# Reading an antibody interface with NapD, substitution by substitution

A tryptophan, the only one in the target, sits on a helix among lysines and glutamates, with proline-bearing loops nearby. What should an antibody offer such a surface? The target is the chaperone NapD from Chromatiales, and the binder is an antibody Fv with a heavy chain (HC) and a light chain (LC).

Target sequence: MDASTRAAVLKGPGAGQLHVASVIVHCRPEKLQSLKAWLIEQEGVEIPVSSPEGKLVVVSESDSERAIADLMQMIGDRPGVLNTAMVYHEIIDNEDDSP

Starting design: VH: EVKLEESGGGLVQPGGSMKLSCAASGFTLSRIDIDWVRQSPEKGLEWVAEIGTAGSNLAIHYAESVKGRFTVSRDDSKSSVYLQMNSLRAEDTGIYYCSGEALVYWGQGTLVTVSA VL: QVVLTQSPGIMSASPGEKVTITCSASSSVDDMYWFQQKPGTSPKLWIYSTDTLKSGVPARFRGSGSGTSYSLTISRMEAEDAATYYCQQYYGGTTTFGGGTKLEIK

This is the structural model for those sequences.
């Protein structure tokens, strides 16, 4: 068992980091509904902003930066997506700072 | 889990008014678009109105059949969306659903009957 | 606005039979959506993006089409598939539905 695997085992359940990212997405307006239907099936994804012109803000919560990068690639590959840009990324550590 | 629940339906005379409510739980309503869709035996499903989020400047659209008579609004502090219906007609009779997030989430509907 | 015309309005199928429901648009659309509704329940999104099954929808369902002509196909009818199916399109912030197809089991 290597050191990285050993460290993950010793952390136990409930420990870890929460990654929150906001991604601006622009798509063709006629693809908006299909993009939103697909996005809400993705784990940890919300769409706080969308417009009939095909502009969206997508918020992703995940346990890794890789998951955010994978999501951005998948969004960019969806039909009618013209561009994507991550505009915010926050890493929230363990729950010790809760009220 | 995500839940939408409509209320406020009932019997009303032609020319009357009625206000429907859509209460949301299990998610942050301020982040989702809401649509009103109605259903009757004669016309099946008919989209009525859409209201966007505060972040989209509350983008609002209406079906031509209700424009000028219906007003959609939201109160995110109460996790609710409303449909104010004025100048009601017999053809407005039906089950009214609120639906969220690209018509993925649906409430159970509330019956509106417009009859003399 | 885009008018969607479904055909047939009502049909019956025996278990195991292939079923095809059509939806014609009055002008070209980019995508078609399908809803299933059983009596006493709310509509359920069934197929989106023309050919993508919503999670939980059986693999015997298929959506297809382009332009003005779209279809929903069931490869082998099951009793639980008896329902009303609606097609739906979205353009420029507005939505329209087809008139519905009531599918009954023989």
């Amino acid at each position: 068992m290597d050191a990285s695997t050993r460290a993950a085992v010793l952390k136990g359940p409930g420990a870890g980091q929460l990654h929150v990212a906001s991604v601006i997405v622009h798509c063709r307006p006629e693809k908006l509904q299909s993009l939103k239907a697909w996005l809400i099936e993705q784990e940890g994804v919300e769409i706080p902003v969308s417009s009939p012109e095909g502009k969206l803000v997508v918020v992703s919560e995940s346990d890794s930066e890789r998951a955010i990068a994978d999501l951005m690639q998948m969004i960019g590959d969806r039909p009618g997506v013209l561009n994507t840009a991550m505009v915010y990324h926050e890493i929230i550590d363990n729950e010790d700072d809760s009220p | 889990e995500v839940k939408l629940e409509e209320s406020g339906g009932g019997l009303v005379q032609p020319g009357g008014s009625m206000k429907l409510s859509c209460a949301a739980s299990g998610f942050t309503l301020s982040r989702i678009d809401i649509d009103w869709v109605r259903q009757s035996p004669e016309k099946g499903l008919e989209w009525v109105a859409e209201i966007g989020t505060a972040g989209s400047n509350l983008a609002i659209h209406y079906a031509e059949s209700v424009k000028g008579r219906f007003t959609v609004s939201r109160d995110d502090s109460k996790s609710s969306v409303y449909l104010q219906m004025n100048s009601l007609r017999a053809e407005d009779t039906g089950i009214y659903y609120c639906s969220g997030e690209a018509l993925v989430y649906w409430g159970q509907g509330t019956l509106v009957t417009v009859s003399a | 606005q885009v008018v969607l015309t479904q055909s047939p309005g009502i049909m019956s199928a025996s278990p195991g039979e292939k079923v095809t429901i059509t939806c014609s648009a009055s002008s070209s659309v980019d995508d078609m959506y399908w809803f299933q509704q059983k009596p006493g329940t709310s509509p359920k999104l069934w197929i989106y993006s023309t050919d993508t099954l919503k999670s939980g929808v059986p693999a015997r369902f298929r959506g297809s089409g382009s332009g003005t002509s779209y279809s929903l196909t069931i490869s082998r009818m099951e009793a639980e598939d008896a329902a009303t199916y609606y097609c739906q399109q979205y353009y420029g912030g507005t939505t329209t539905f087809g008139g519905g197809t009531k599918l009954e089991i023989k």

Every structure here, and every verdict on binding, comes from computation rather than measurement. Numbering runs sequentially along each chain, and antibody residues carry HC or LC. Each mutant is built on the best design so far and compared with it. At first that is the starting design, which the model cannot place on NapD with confidence.

## LC D31Y, Y48V and S49Y

What happens if tyrosines enter CDR-L1 and CDR-L2 while a framework tyrosine becomes valine?

Prediction: affinity decreases. Neither version has a dependable pose, so contacts cannot explain the loss or single out a substitution. The starting design stays.

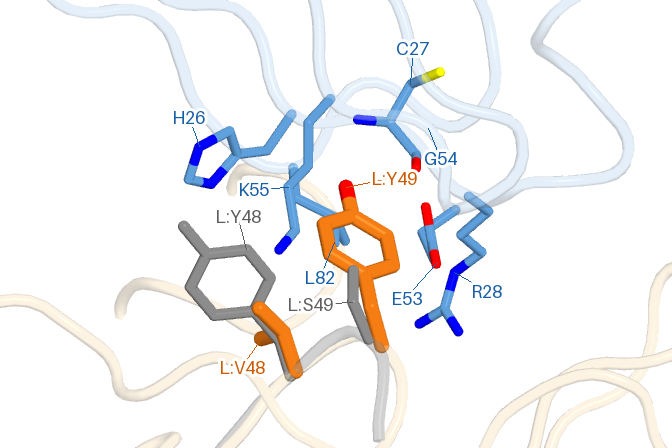
LC S49Y and Y48V near target H26, R28, E53 and K55, with the old binder laid onto the new pose, old side chains gray, new ones orange and target residues blue. The close-ups each come from a single predicted structure, whose polar contacts are dashed; the text counts only contacts that most of the models share.

## HC S30D

Does a negative charge in CDR-H1 matter?

Prediction: binding is about the same. The aspartate finds no lasting partner on the target, and HC S30 remains.

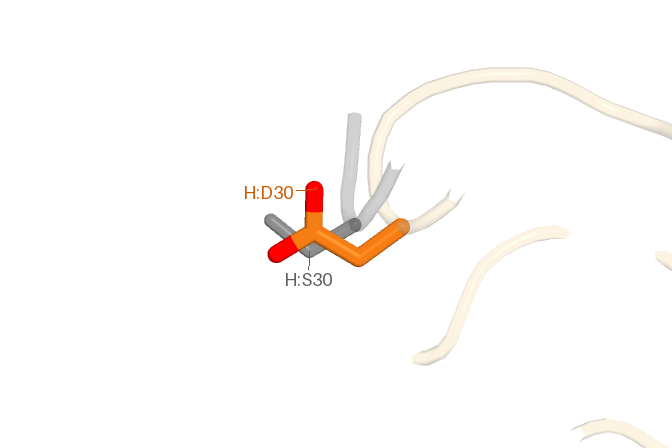
HC S30D, with no target residue close enough to draw.

## LC Y48I

Can isoleucine stand in for this framework tyrosine?

Prediction: the substitution is expected to hurt. Isoleucine is hydrophobic but lacks the flat ring and hydroxyl. Either might matter, though both poses are too uncertain to tell. The tyrosine stays.

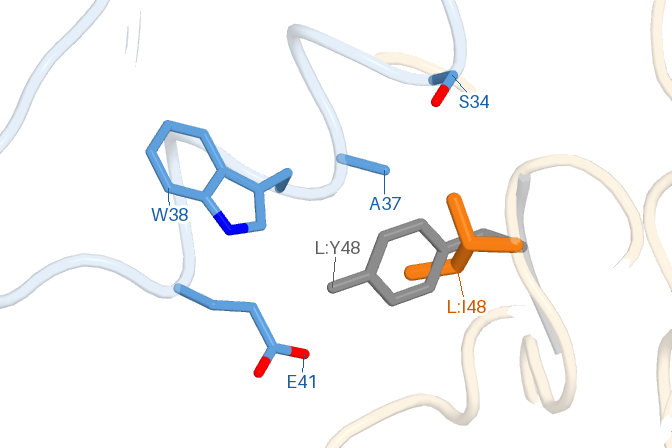
LC Y48I beside target S34, A37, W38 and E41.

## LC K54R

What comes of exchanging one positive side chain for another in CDR-L2?

Prediction: the modelled interaction gets stronger. The lysine version has no reliable placement, whereas the arginine just grazes target E41. Its broad guanidinium group suits a carboxylate, although so light a touch is only a partial explanation. This mutant becomes the best design so far.

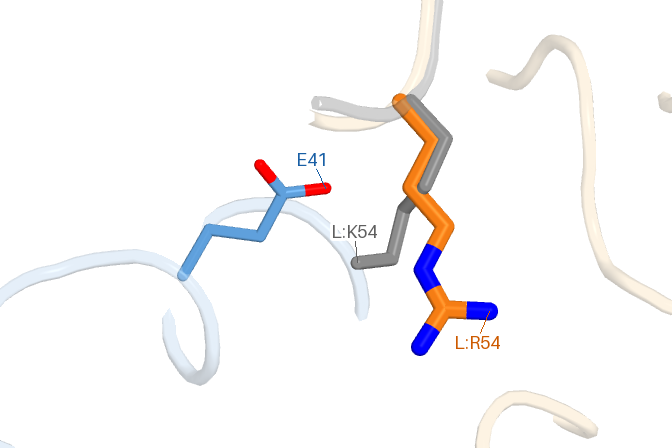
LC K54R beside target E41.

## LC T52E

How does an acid fare in the same loop?

Prediction: affinity holds roughly level. The threonine has no steady contact, and the glutamate forms a salt bridge with target R78. However, LC S49 loses its hydrogen bond to that arginine, so gain and loss may cancel. The substitution is set aside.

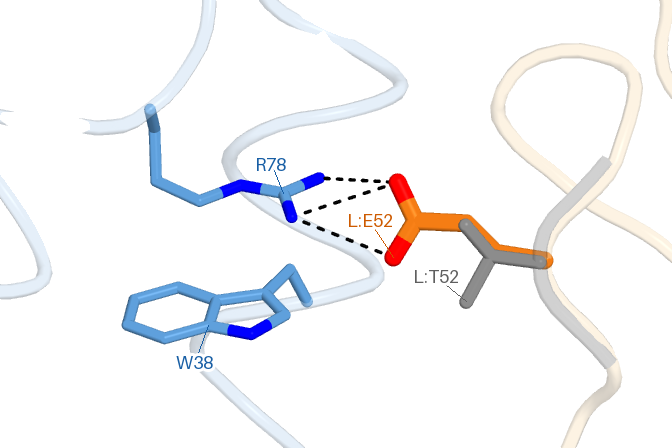
LC T52E beside target W38 and R78.

## HC S30G and G55S with LC Y33W

What if CDR-H1 gains a glycine, CDR-H2 loses one, and a CDR-L1 ring grows?

Prediction: this mutant is less likely to bind, by the model, and its pose becomes uncertain. Beforehand, HC S30 has no steady partner and HC G55 skims target V49, while LC Y33 rests against target Q33 and S34 and hydrogen-bonds to the S34 backbone. Tryptophan is bulkier and lacks the hydroxyl, making it a plausible but unproven cause. None of the three is kept.

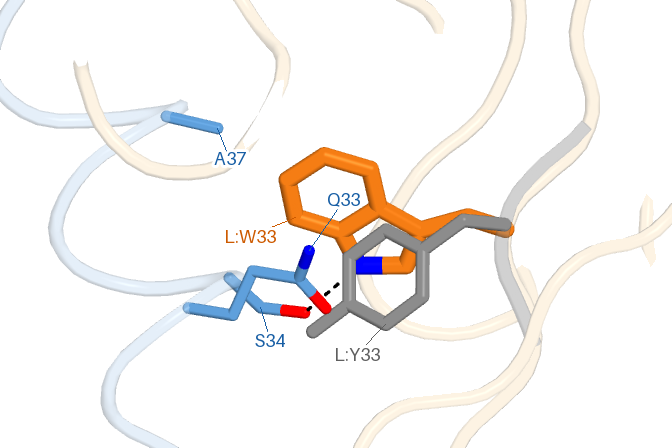
LC Y33W beside target Q33, S34 and A37.

## HC R31N and G55L with LC G92L

What follows when a CDR-H1 arginine becomes asparagine and glycines in CDR-H2 and CDR-L3 become leucines?

Prediction: affinity increases. HC N31 replaces the salt bridge to target E46 with a hydrogen bond and still lies against target P48. HC L55 packs against target V49, which glycine only brushed, and LC L92 reaches target P29, where glycine had no steady contact.

Elsewhere, LC Y48 gains a hydrogen bond to target E41, while HC A59 leaves target P52 and LC Y91 leaves target E30. Covering nonpolar valine and proline surfaces with leucine plausibly outweighs the losses, but the credit belongs to the set. All three carry forward.

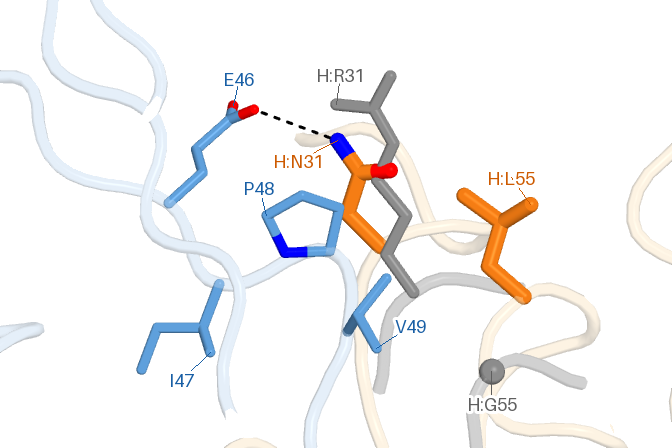
HC R31N and G55L beside target E46, I47, P48 and V49.

## HC N57G with LC T52E

How does the CDR-L2 glutamate fare when paired with a glycine in CDR-H2?

Prediction: the pair is expected to help. LC E52 again bridges to target R78, and LC Y48 loses its hydrogen bond to target E41. HC position 57 makes no steady contact either way, though glycine may let the loop settle differently. Since LC T52E alone was neutral in an earlier background, the bridge cannot simply take the credit. Both substitutions are kept.

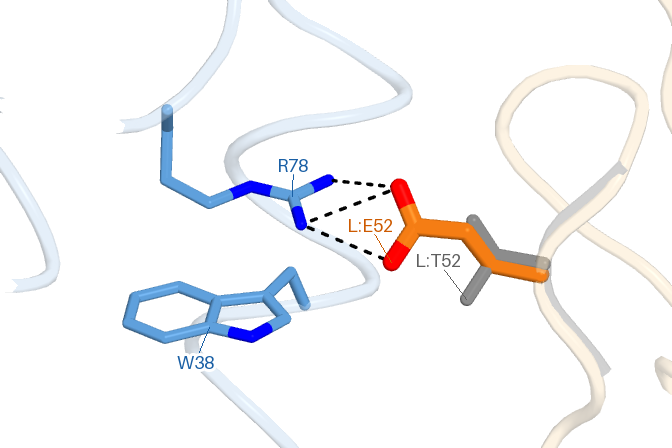
LC T52E beside target W38 and R78.

## LC Y48F, S49D and T95N

What about removing the framework hydroxyl, adding a CDR-L2 acid and placing an amide in CDR-L3?

Prediction: the modelled interaction gets weaker. LC F48 keeps the tyrosine's packing on target A37 and W38 and adds S34. Serine at LC 49 only grazes target S34 and R78, whereas aspartate presses against S34 and forms salt bridges with target K31 and R78. LC 95 skims target Q33 either way.

These richer contacts do not explain the loss. Stripping water from a carboxylate may cost more than its bridges repay, but that is conjecture. The mutant is dropped.

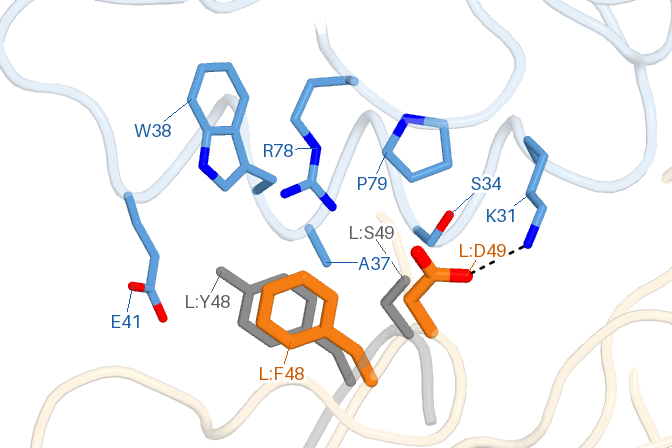
LC Y48F and S49D beside target K31, S34, A37, W38, E41 and R78.

## LC T50I

Does it matter if a CDR-L2 threonine turns fully hydrophobic?

Prediction: binding becomes more likely, by the model. Threonine has no steady contact and isoleucine only brushes target K31, but the neighbors rearrange. HC A102 settles against target Q33, the LC D30 backbone hydrogen-bonds to target K31, and LC Y33 gains a hydrogen bond to target S34.

Salt bridges from HC E101 to target K36 and from LC D31 to target K31 disappear, as does the hydrogen bond from LC S55 to target E41. The benefit may therefore lie in how the antibody seats on the helix. LC I50 is retained.

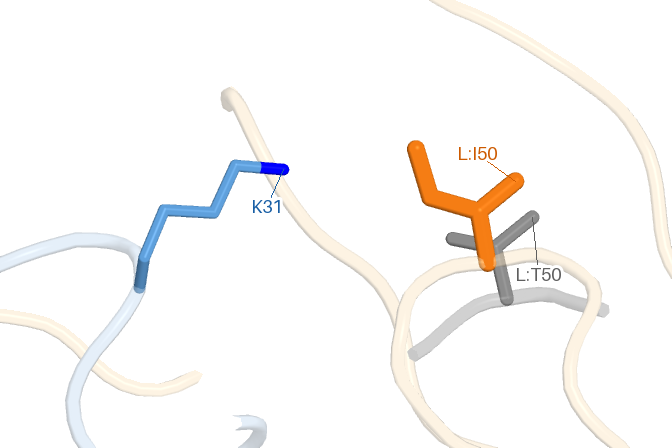
LC T50I beside target K31.

## HC L29F

What does an aromatic ring do at this CDR-H1 position?

Prediction: affinity is essentially unchanged. Neither side chain steadily engages the target, and the leucine stays.

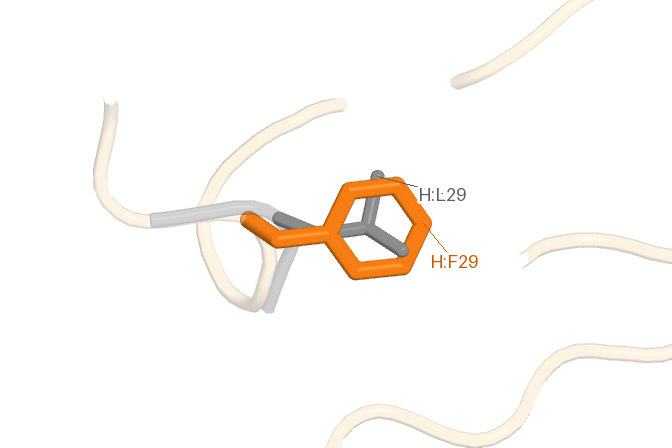
HC L29F, with no target residue near enough to show.

## HC G52L

What happens when another CDR-H2 glycine becomes leucine?

Prediction: the interaction stays about as strong. Leucine packs against target P52, where glycine has no steady contact. The chemistry is compatible, but the contact brings no clear gain, and the substitution is not adopted here.

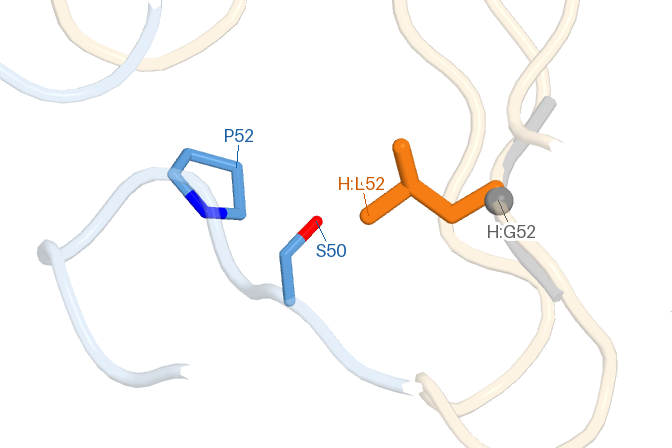
HC G52L beside target S50 and P52.

## LC Y90R

Can arginine do the work of this CDR-L3 tyrosine?

Prediction: affinity falls. Tyrosine packs against target L32 and Q33, while arginine keeps only Q33. A flexible, charged side chain is probably a poor cover for the hydrophobic leucine. LC Y90 remains.

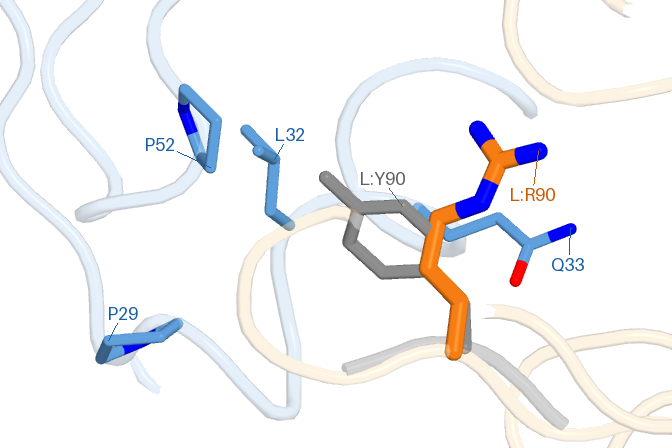
LC Y90R beside target P29, L32, Q33 and P52.

## HC S56R

What does arginine do in place of a CDR-H2 serine?

Prediction: the modelled interaction gets far weaker. Both residues hydrogen-bond to the backbone of target S50, and arginine also lies along target S50, S51 and P52. Yet HC T53 loses its hydrogen bond to the backbone of target P48. The long side chain may disturb the loop's fit while bringing a charge that forms no salt bridge. The serine stays.

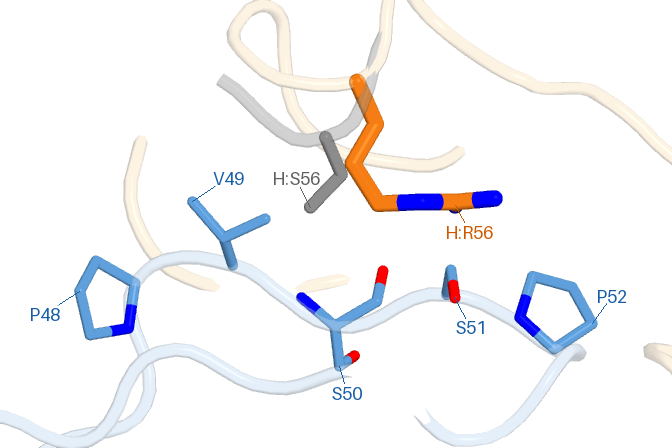
HC S56R beside target P48, V49, S50, S51 and P52.

## HC I34M and G52L with LC T95S

How does the CDR-H2 leucine fare alongside conservative substitutions in CDR-H1 and CDR-L3?

Prediction: affinity rises. HC L52 again covers target P52. HC 34 has no steady target contact before or after, and LC 95 still only skims target Q33.

Around them, HC E101 regains its salt bridge to target K36. LC Y33 gives up hydrogen bonding to target S34, instead bonding to the backbone of target Q33 and packing against A37. HC G52L alone was neutral on this same background, so its companions appear to matter, perhaps by adjusting the seating of the loops. All three carry forward.

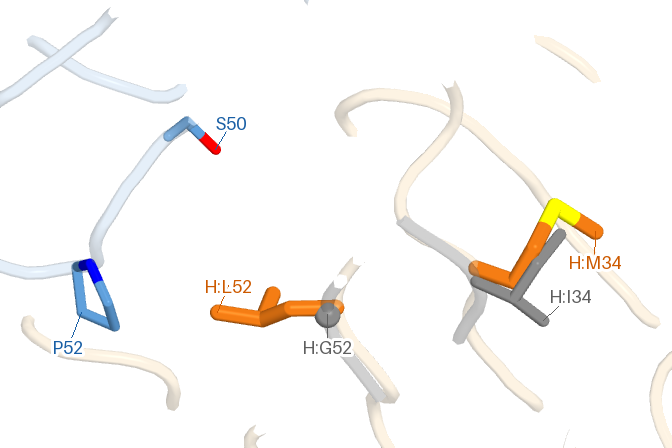
HC G52L and I34M, with target S50 and P52.

## LC V29I and T94I

What do isoleucines contribute in CDR-L1 and CDR-L3?

Prediction: they neither clearly help nor hurt. Neither position holds a target contact before or after, and the loss of LC D30 packing against target E30 has little apparent effect. The pair is not kept.

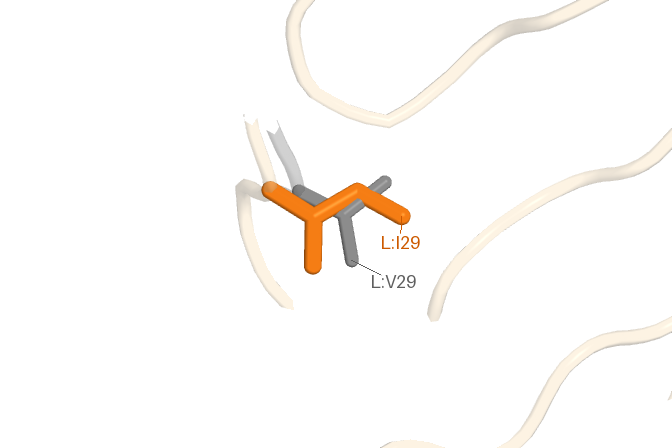
LC V29I, with no target residue within drawing distance.

## HC L29F

Does this phenylalanine behave differently now that HC M34 and L52 are present?

Prediction: binding is again about the same. Like the leucine, the ring has no lasting contact with NapD, and HC L29 remains.

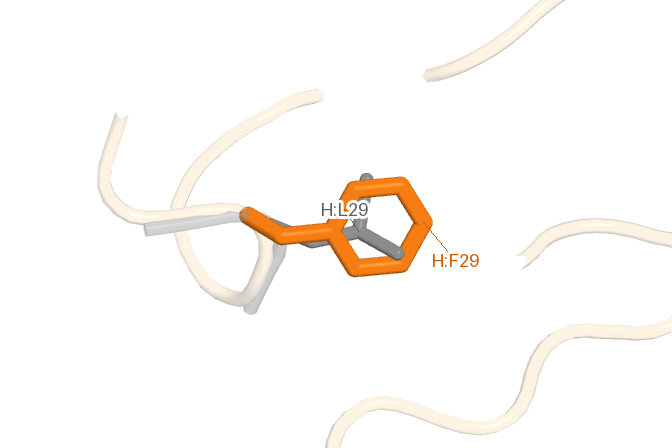
HC L29F, with no target residue close enough to appear.

## LC V29I and M32L

What about two hydrophobic exchanges within CDR-L1?

Prediction: affinity scarcely moves. Old and new side chains alike lack steady target contacts, so the interface probably senses little difference. Neither substitution is adopted.

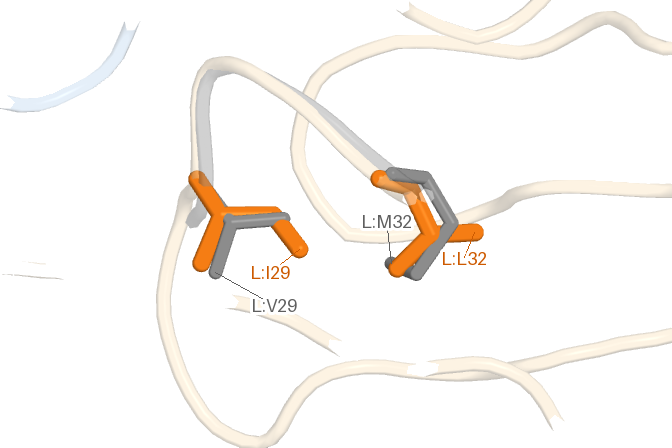
LC V29I and M32L, with no target residue near enough to draw.

## What does NapD want from a binder?

The best design overall carries HC R31N, I34M, G52L, G55L and N57G, together with LC T50I, T52E, K54R, G92L and T95S. It is predicted to bind far better than the start, and its modelled interface is confident.

Final design: VH: EVKLEESGGGLVQPGGSMKLSCAASGFTLSNIDMDWVRQSPEKGLEWVAEILTALSGLAIHYAESVKGRFTVSRDDSKSSVYLQMNSLRAEDTGIYYCSGEALVYWGQGTLVTVSA VL: QVVLTQSPGIMSASPGEKVTITCSASSSVDDMYWFQQKPGTSPKLWIYSIDELRSGVPARFRGSGSGTSYSLTISRMEAEDAATYYCQQYYLGTSTFGGGTKLEIK

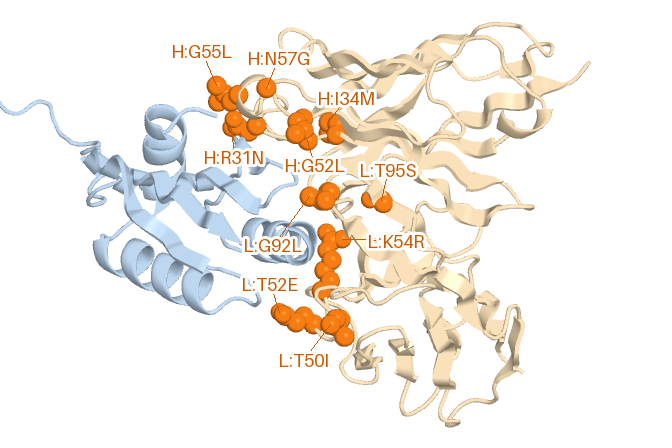
The whole final complex, with the target pale blue, the binder pale orange and side chains that differ from the start as orange spheres.

The predictions favor tyrosines against the target helix. LC Y48 covers target S34, A37 and W38, LC Y33 lies on target Q33, S34 and A37, and LC Y90 covers target L32 and Q33. Every mutant that replaces one of them fares worse, though only LC Y48I and Y90R isolate the effect. HC V104 and Y105 extend the packing to target I40.

The favored design meets valine and proline with leucine: HC L55 on target V49, HC L52 on target P52 and LC L92 on target P29. Each entered as part of a set. Beside the heavy-chain leucines, small polar HC T53 and S56 hydrogen-bond to the backbone of target P48 and S50, and HC N31 bonds to target E46.

Complementary charges complete the modelled interface. LC R54 now forms a salt bridge with target E41, LC E52 with target R78, LC D30 with target R28, and HC D33 and E101 with target K36.

The predictions argue against arginine at LC 90 and especially at HC 56, and offer little for hydrophobic swaps away from the target, such as at HC 29 or LC 29. They also caution against chasing contacts for their own sake: a new salt bridge or added packing can accompany unchanged or weaker predicted binding, particularly when a neighboring hydrogen bond is lost.